# Antibody substitutions against a cyanobacterial DUF2949 protein

The target is a DUF2949 domain-containing protein from Cyanobacteriota.

Target sequence: MSTRTKESKFINFLHTEIELTNADIAVALRHKKFDDAPLPMLLWQYGLVNLQQLEQILDWLDEQP

Starting antibody Fv, with heavy (HC) and light (LC) chains each numbered sequentially: VH: QVQLVQSGAEVKKPGSSVKVSCKASGGTLSRYAVSWVRQAPGQGLEWMGWIIPTYGIANYAQKFQGRVIITADESSNTAYMELNSLKSEDTAVYYCAKKQRRSEDGGYSSGSAGFAIWGQGTMVTVSS VL: DIVLTQTPLSLPVSLGDQASISCRSSQSLVDKKGNPGLHWYLQKPGQSPKLLIYKVSNRASGVPDRFSGSGSGTDFTLKISRVEAEDLGVYFCSQMIYGTPRTFGAGTKLELK

The predicted pose of the binder on its target:
Amino acid sequence: MSTRTKESKFINFLHTEIELTNADIAVALRHKKFDDAPLPMLLWQYGLVNLQQLEQILDWLDEQP
Amino acid sequence: QVQLVQSGAEVKKPGSSVKVSCKASGGTLSRYAVSWVRQAPGQGLEWMGWIIPTYGIANYAQKFQGRVIITADESSNTAYMELNSLKSEDTAVYYCAKKQRRSEDGGYSSGSAGFAIWGQGTMVTVSS
Amino acid sequence: DIVLTQTPLSLPVSLGDQASISCRSSQSLVDKKGNPGLHWYLQKPGQSPKLLIYKVSNRASGVPDRFSGSGSGTDFTLKISRVEAEDLGVYFCSQMIYGTPRTFGAGTKLELK
Repeated sequence: MSTRTKESKFINFLHTEIELTNADIAVALRHKKFDDAPLPMLLWQYGLVNLQQLEQILDWLDEQP
Repeated sequence: QVQLVQSGAEVKKPGSSVKVSCKASGGTLSRYAVSWVRQAPGQGLEWMGWIIPTYGIANYAQKFQGRVIITADESSNTAYMELNSLKSEDTAVYYCAKKQRRSEDGGYSSGSAGFAIWGQGTMVTVSS
Repeated sequence: DIVLTQTPLSLPVSLGDQASISCRSSQSLVDKKGNPGLHWYLQKPGQSPKLLIYKVSNRASGVPDRFSGSGSGTDFTLKISRVEAEDLGVYFCSQMIYGTPRTFGAGTKLELK
């Protein structure tokens, strides 16, 4: 799976299954530009996800090809 | 294949503390949760908490809140569980355990959802 | 916390018998995506638990097909079609529902009559 396809699939998962808004995702992506932390850490650090959602994200990432 | 190797057995007095290590080999602990589970002699399994090593995020079972500290050191690829104010009821085998990642299984289409990888266990005996 | 109740606690068998172990949960173990969080382990004396079945019905790597898992909601079953000597030990069910403390059943000892 290409890098572009993986990113698109992950963003869609965040939107549809974790139910983040486009604004929420944009906050994390802007900080990703200036911070080398992984996107799930940024989502957690900025309070955009709770522990249940973080567990779901990490498992989803582990399940991807 | 990823293996978890734990520190050796310990004999402790009541009121003291113990710190058990869990070193990964054949892979890294990374962003995947490492859980600690204990088993008193002749009894069942009891989950104590977990840590996500990359993020340093730990979560504890209510029973152990205030007495347990779970940490990780990415540079040594090791997770730790420290249990304070030991009582005789804390005599148990302590295990670290984790899910098997898709990448760790050499090409399985998905990883396990349960604890597929366990340390060998560390016997902690609390006696006067 | 989610309570898992196993029955029976002791299951005497003869080799070649069918065996059935029940796990009942205090709440539904299916998340919003329909993913069940119920798993089964076998522990032999002096050994760490070994994952047998994950997500109700999926056999872990290397687990023989004589082991099968089933169930939904709050009621789950592990079956062994023909018990072999290597199957003797204590069986645990476990749940790993997101955002909850992980819990285990008390165990079922599969032993020879």

All structures and outcomes here come from computation, not from measurement.

## 1. HC Y55->N and HC K99->R

HC Y55 in CDR-H2 lies against target M41 and L58, and HC K99 in CDR-H3 forms a salt bridge with target D59. Following these substitutions, the complex shows impaired predicted binding, and the starting design remains the template. The variant cannot be placed reliably on the target. Arginine keeps the charge, whereas asparagine gives up an aromatic surface, making HC 55 the likelier cause, though neither change is isolated.

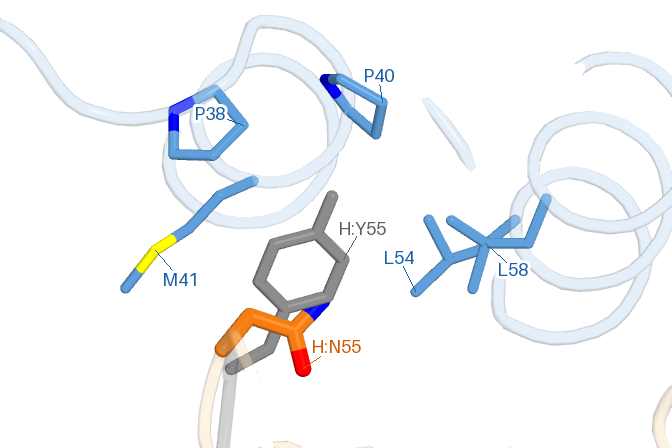
HC Y55->N beside target P40, M41, L54 and L58, with the old side chain gray, the new one orange and target residues blue. In every panel, a dashed line is a polar contact in that particular model; some don't hold up in repeat predictions, and the text doesn't count them.

## 2. HC S109->L and LC K55->L

HC S109 in CDR-H3 has no lasting target contact, while LC K55 in CDR-L2 pairs with target E63. With these substitutions, the binder is predicted to grip the target worse, and the template stays. No dependable pose emerges. Leucine cannot form the lysine's salt bridge, which may explain the loss.

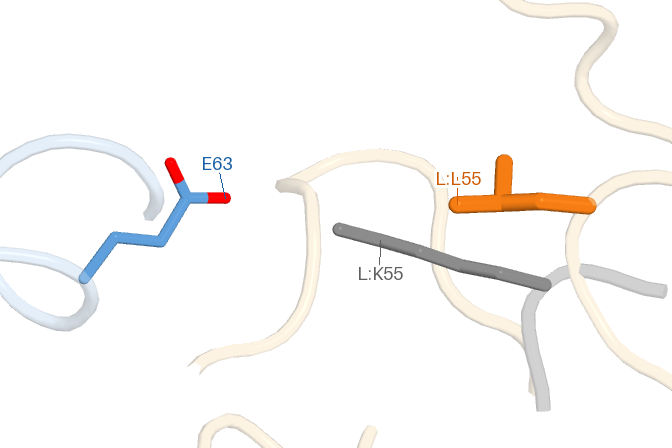
LC K55->L near target E63.

## 3. HC I52->M and HC N59->S

In CDR-H2, HC I52 rests on target L58 and HC N59 on target L51. The variant is expected to bind about as tightly as the template, which is retained. HC M52 reaches target L54 as well as L58, while the shorter HC S59 only grazes target L51. A small gain in packing may offset a small loss.

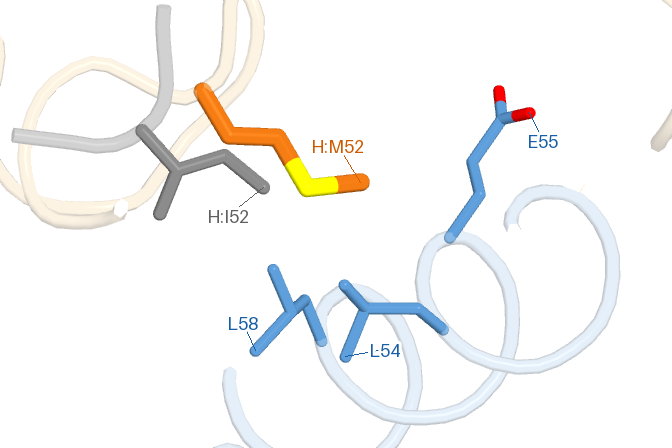
HC I52->M beside target L54, E55 and L58.

## 4. HC N59->D and LC Y98->F

HC N59 contacts target L51. LC Y98 in CDR-L3 lies across target E55, Q56 and D59, hydrogen-bonding to the last. The modelled complex shows impaired binding, so neither substitution is kept. The pose is too uncertain to assign contacts. Phenylalanine lacks the hydrogen-bonding hydroxyl, and aspartate brings negative charge toward an acidic target; either could be costly.

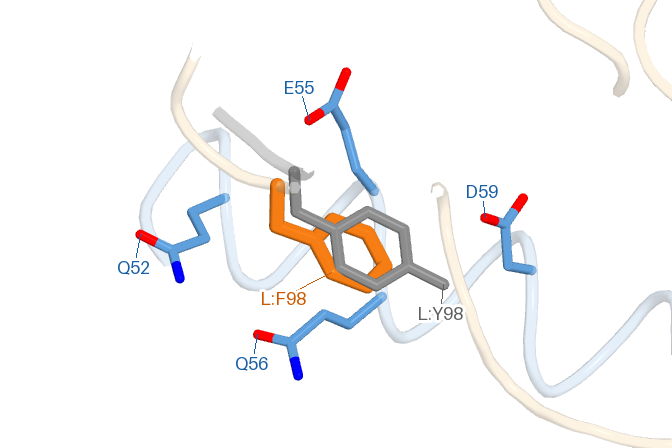
LC Y98->F, superimposed on the template's pose, with target Q52, E55, Q56 and D59.

## 5. HC Y55->K and HC I57->M

HC Y55 covers target M41 and L58, and nearby HC I57 leans on target W44. With this pair, the predicted grip is worse, and the template is unchanged. Again no trustworthy pose is found. A charged lysine is probably a poor replacement for a ring on this hydrophobic patch, though the methionine may contribute.

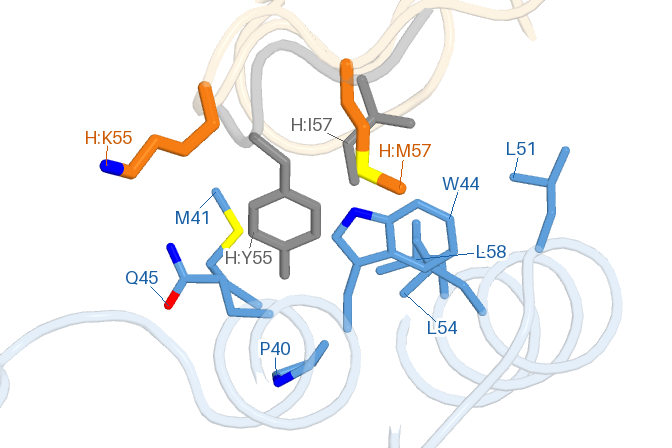
HC Y55->K and HC I57->M, superimposed on the template's pose, with target M41, W44, L51, L54 and L58.

## 6. HC R31->N and HC I57->A

HC R31 in CDR-H1 only brushes target L58, and HC I57 contacts target W44. Following these substitutions, the binder is predicted to bind far more tightly, and the variant becomes the template.

HC N31 now packs against target L58, and HC A57 touches both target W44 and L51. The unchanged HC Y55 extends its contacts to target W44 and L54. A smaller side chain at HC 57 plausibly lets the loop settle closer to the hydrophobic patch, although the gain belongs to the pair.

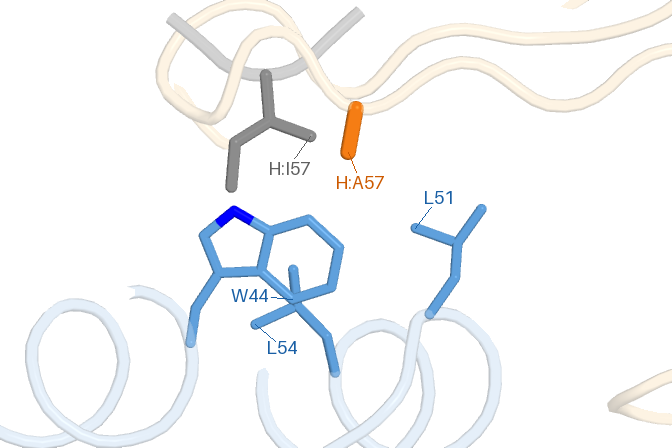
HC I57->A beside target W44, L51 and L54.

## 7. HC T54->A and HC R101->S

HC T54 in CDR-H2 skims target M41, and HC R101 in CDR-H3 lies against target D62. The complex shows improved computed binding, and both substitutions enter the template. HC A54 still skims target M41, HC S101 scarcely reaches target D62, and HC N31 loses its packing on target L58. These contacts do not explain the gain.

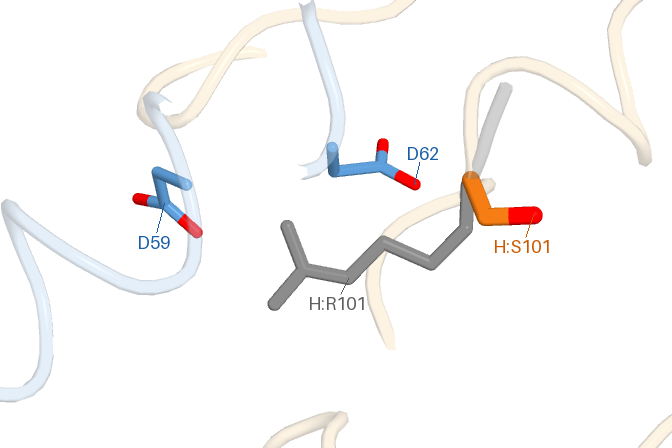
HC R101->S near target D59 and D62.

## 8. HC S101->H and HC R102->W

HC S101 grazes target D62. HC R102 makes a backbone hydrogen bond with that residue and lies along target D62, E63 and P65. The binder is now predicted to grip worse, and the template stands.

HC W102 keeps the backbone bond but loses the packing, and HC H101 makes only glancing contacts. Elsewhere, contacts are both gained and lost. A flexible, positive arginine probably suits the target's acidic end better than a rigid indole.

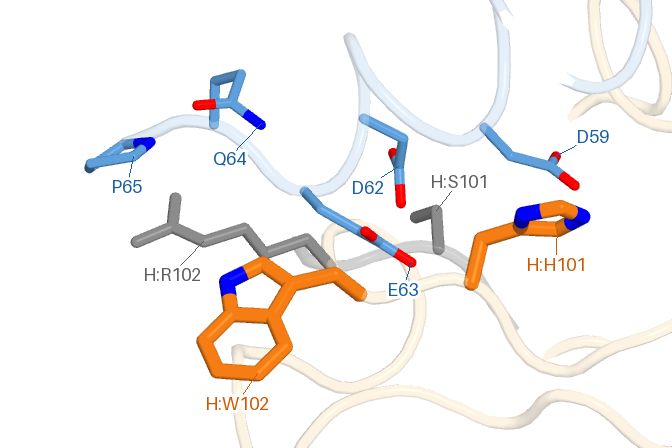
HC R102->W and HC S101->H beside target D59, D62, E63 and P65.

## 9. HC S110->Y and LC G99->Y

HC S110 in CDR-H3 is at the fringe of target E63, and LC G99 in CDR-L3 at the fringe of target Q52 and E55. The variant is expected to bind about as tightly as the template and is not adopted.

LC Y99 packs on target Q52 and Q53 and hydrogen-bonds to Q56, while HC Y110 stays peripheral. However, LC Y98 leaves target Q52 and HC N59 leaves target L51, so the new contacts may merely replace old ones.

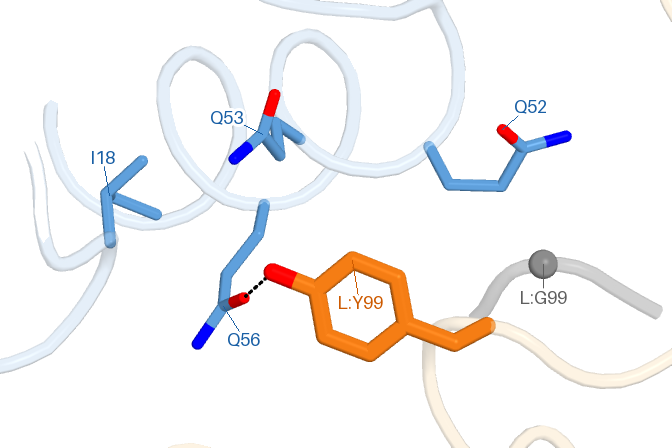
LC G99->Y beside target Q52, Q53 and Q56.

## 10. HC Y32->R and HC A57->V

HC Y32 in CDR-H1 packs against and hydrogen-bonds to target D62, and HC A57 sits on target W44. The predicted complex shows impaired binding, and the template is kept.

HC R32 forms salt bridges with target D59 and D62. HC V57, however, contacts target L51 instead of W44, which HC Y55 also loses. The branched valine may hold the loop away from the tryptophan, outweighing the new charge pairing.

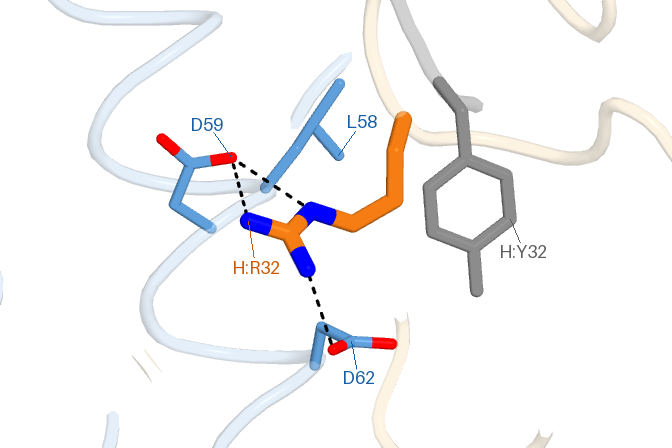
HC Y32->R beside target L58, D59 and D62.

## 11. HC Y32->R and LC R102->Y

HC Y32 hydrogen-bonds to target D62, and LC R102 in CDR-L3 forms a salt bridge with target E55. With these substitutions, the binder is predicted to grip better, and the variant becomes the template.

HC R32 again bridges target D59 and D62, this time with HC A57 in place, and LC Y102 hydrogen-bonds to target E55. This points to valine as the liability in variant 10, but does not show how the two present substitutions share the gain.

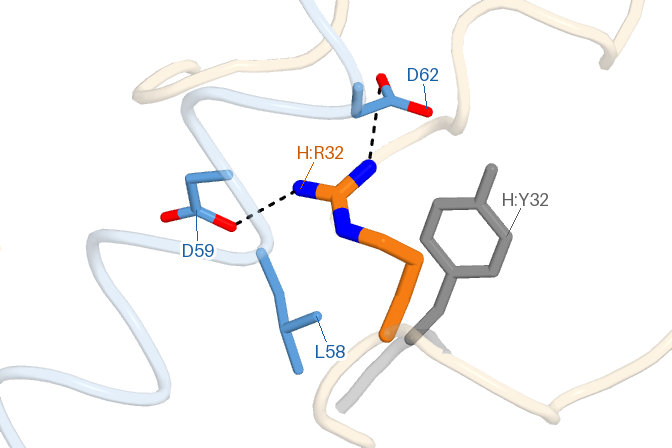
HC Y32->R with target L58, D59 and D62.

## 12. HC N59->F and LC K33->H

HC N59 touches target L51, and LC K33 in CDR-L1 lies against target E17. The variant is predicted to bind less tightly and is set aside. HC F59 adds contact with target Q52, and LC H33 stays on target E17. The contacts offer no clear explanation, though a mostly neutral histidine would attract glutamate less than lysine does.

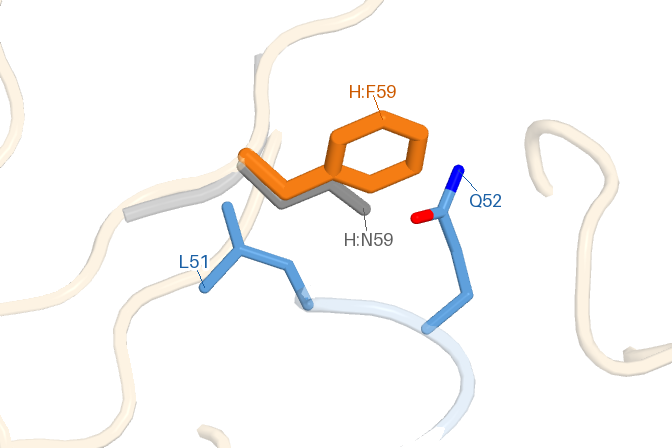
HC N59->F beside target L51 and Q52.

## 13. HC Y55->F and HC S101->L

HC Y55 now nestles among target P40, M41, W44, L54 and L58, with a backbone hydrogen bond to W44. HC S101 grazes target D62. The modelled complex shows impaired binding, leaving the template in place.

HC F55 preserves the packing but not the hydrogen bond, and HC L101 gains nothing. HC R32 also loses its salt bridge with target D59, and HC R102 its contact with target Q64. Either substitution could have disturbed these interactions.

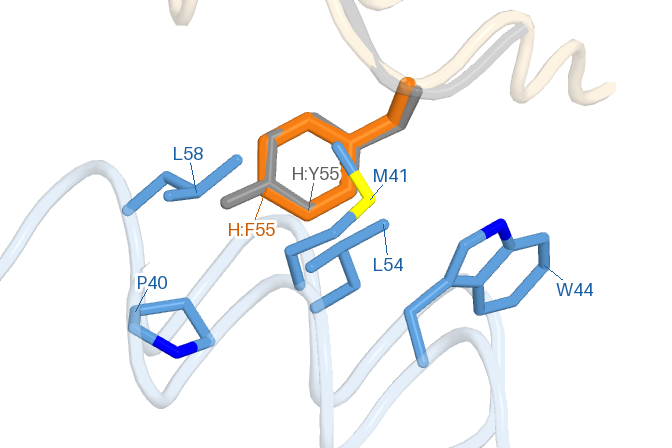
HC Y55->F among target P40, M41, W44, L54 and L58.

## 14. HC Y55->P and HC S101->L

In the template, HC Y55 fills the hydrophobic patch and HC S101 hardly meets target D62. With this pair, the predicted grip is far worse, and neither substitution is kept.

HC P55 retains only target W44 and L54 and loses the hydrogen bond, while HC L101 packs on target D62. Since variant 13 carries the same leucine, the further loss traces to proline in place of phenylalanine. Proline probably covers too little of the patch and may also distort the loop.

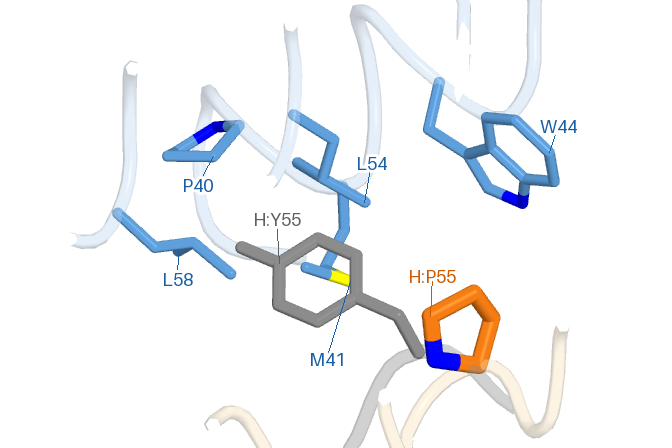
HC Y55->P among target P40, M41, W44, L54 and L58.

## 15. LC K33->H and LC Y102->R

LC K33 contacts target E17, and LC Y102 hydrogen-bonds to target E55. The variant is expected to bind less tightly, so the template stays. LC H33 adds a hydrogen bond to target E17 and LC R102 restores the salt bridge with target E55, while HC R102 loses target Q64. The contacts leave the decline largely unexplained.

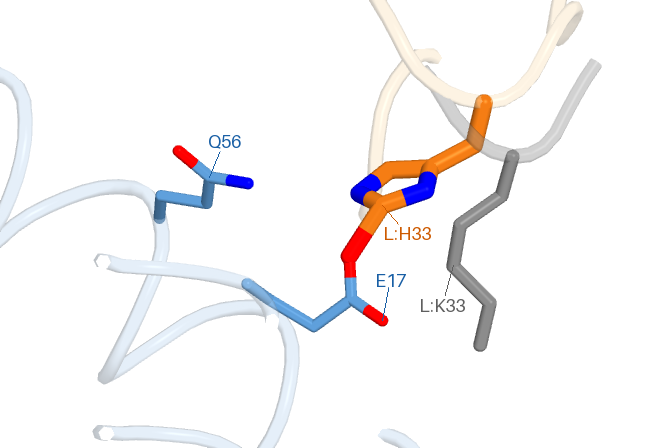
LC K33->H near target E17 and Q56.

## 16. HC R102->Y and LC Y102->R

HC R102 makes a backbone hydrogen bond with target D62 and packs on target D62 and Q64, while LC Y102 bonds to target E55. The complex shows impaired predicted binding, and the template is retained.

HC Y102 keeps the backbone bond but trades target Q64 for E63, and LC R102 again pairs with target E55. Losing positive charge at the target's acidic end may hurt, as in variant 8. Variant 15 suggests that the LC reversion could also contribute.

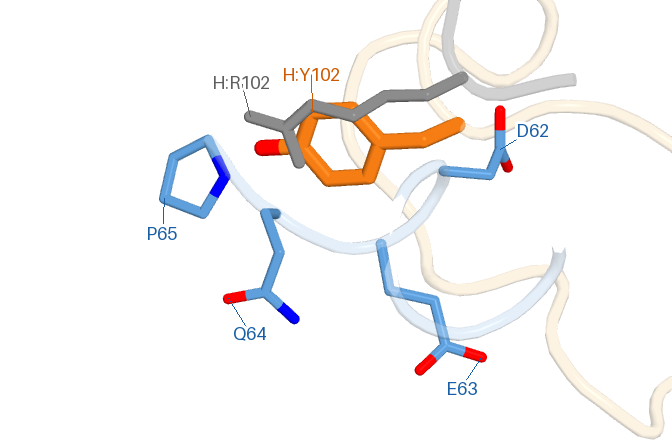
HC R102->Y beside target D62, E63, Q64 and P65.

## 17. HC A57->T and HC S112->N

HC A57 sits on target W44, and HC S112 in CDR-H3 makes a backbone hydrogen bond with target E63. With these substitutions, the computed grip is worse, and the template stands.

HC T57 touches target W44 and L51, HC Y55 gains a hydrogen bond to the backbone of target M41, and LC K33 forms a salt bridge with target E17. HC N112, however, loses the backbone bond. That loss, or renewed branching at HC 57, may outweigh the additions.

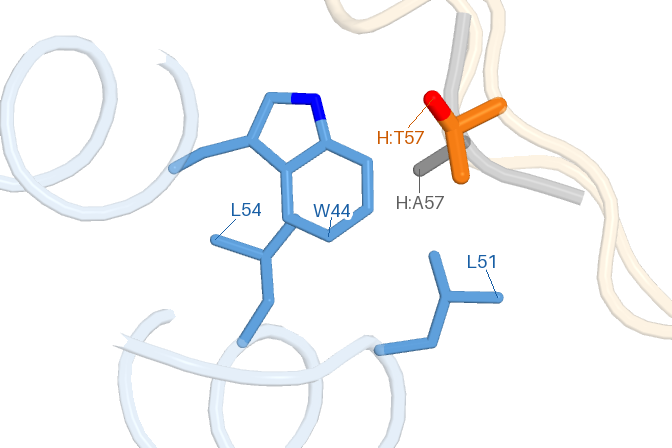
HC A57->T beside target W44, L51 and L54.

## The resulting design

Variant 11 is the best overall, with a confidently modelled interface and far better predicted binding than the starting design. It carries HC R31->N, HC Y32->R, HC T54->A, HC I57->A, HC R101->S and LC R102->Y.

Final sequence: VH: QVQLVQSGAEVKKPGSSVKVSCKASGGTLSNRAVSWVRQAPGQGLEWMGWIIPAYGAANYAQKFQGRVIITADESSNTAYMELNSLKSEDTAVYYCAKKQSRSEDGGYSSGSAGFAIWGQGTMVTVSS VL: DIVLTQTPLSLPVSLGDQASISCRSSQSLVDKKGNPGLHWYLQKPGQSPKLLIYKVSNRASGVPDRFSGSGSGTDFTLKISRVEAEDLGVYFCSQMIYGTPYTFGAGTKLELK

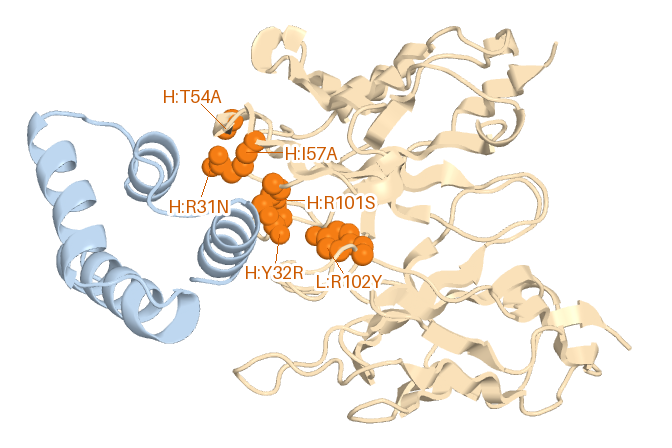
The final complex, with the target pale blue, the binder pale orange and side chains that differ from the start as orange spheres.

## What the predictions favor against this target

Because substitutions come in pairs, most single-position preferences are inferences.

On the helical hydrophobic patch formed by target P40, M41, W44, L51, L54 and L58, the predictions favor tyrosine at HC 55 with a small alanine at HC 57. HC W50, I52 and N59 complete the packing, and methionine appears tolerable at HC 52.

On the acidic surface, they favor positive side chains: HC R32 for target D59 and D62, HC K99 for target D59, HC R102 along target D62 and Q64, and LC K32 and K33 near target E19 and E17. Yet not every carboxylate needs a charged partner. The tyrosines at LC 98 and LC 102 hydrogen-bond to target D59 and E55, respectively, and HC S112 holds target E63 through a backbone bond.

The predictions discourage replacing HC Y55, especially with proline, and enlarging HC A57 or HC S101. They also disfavor aromatics at HC 102, histidine at LC 33 and, more tentatively, loss of the LC K55 charge or the LC Y98 hydroxyl. Added contacts alone are no guarantee of tighter predicted binding.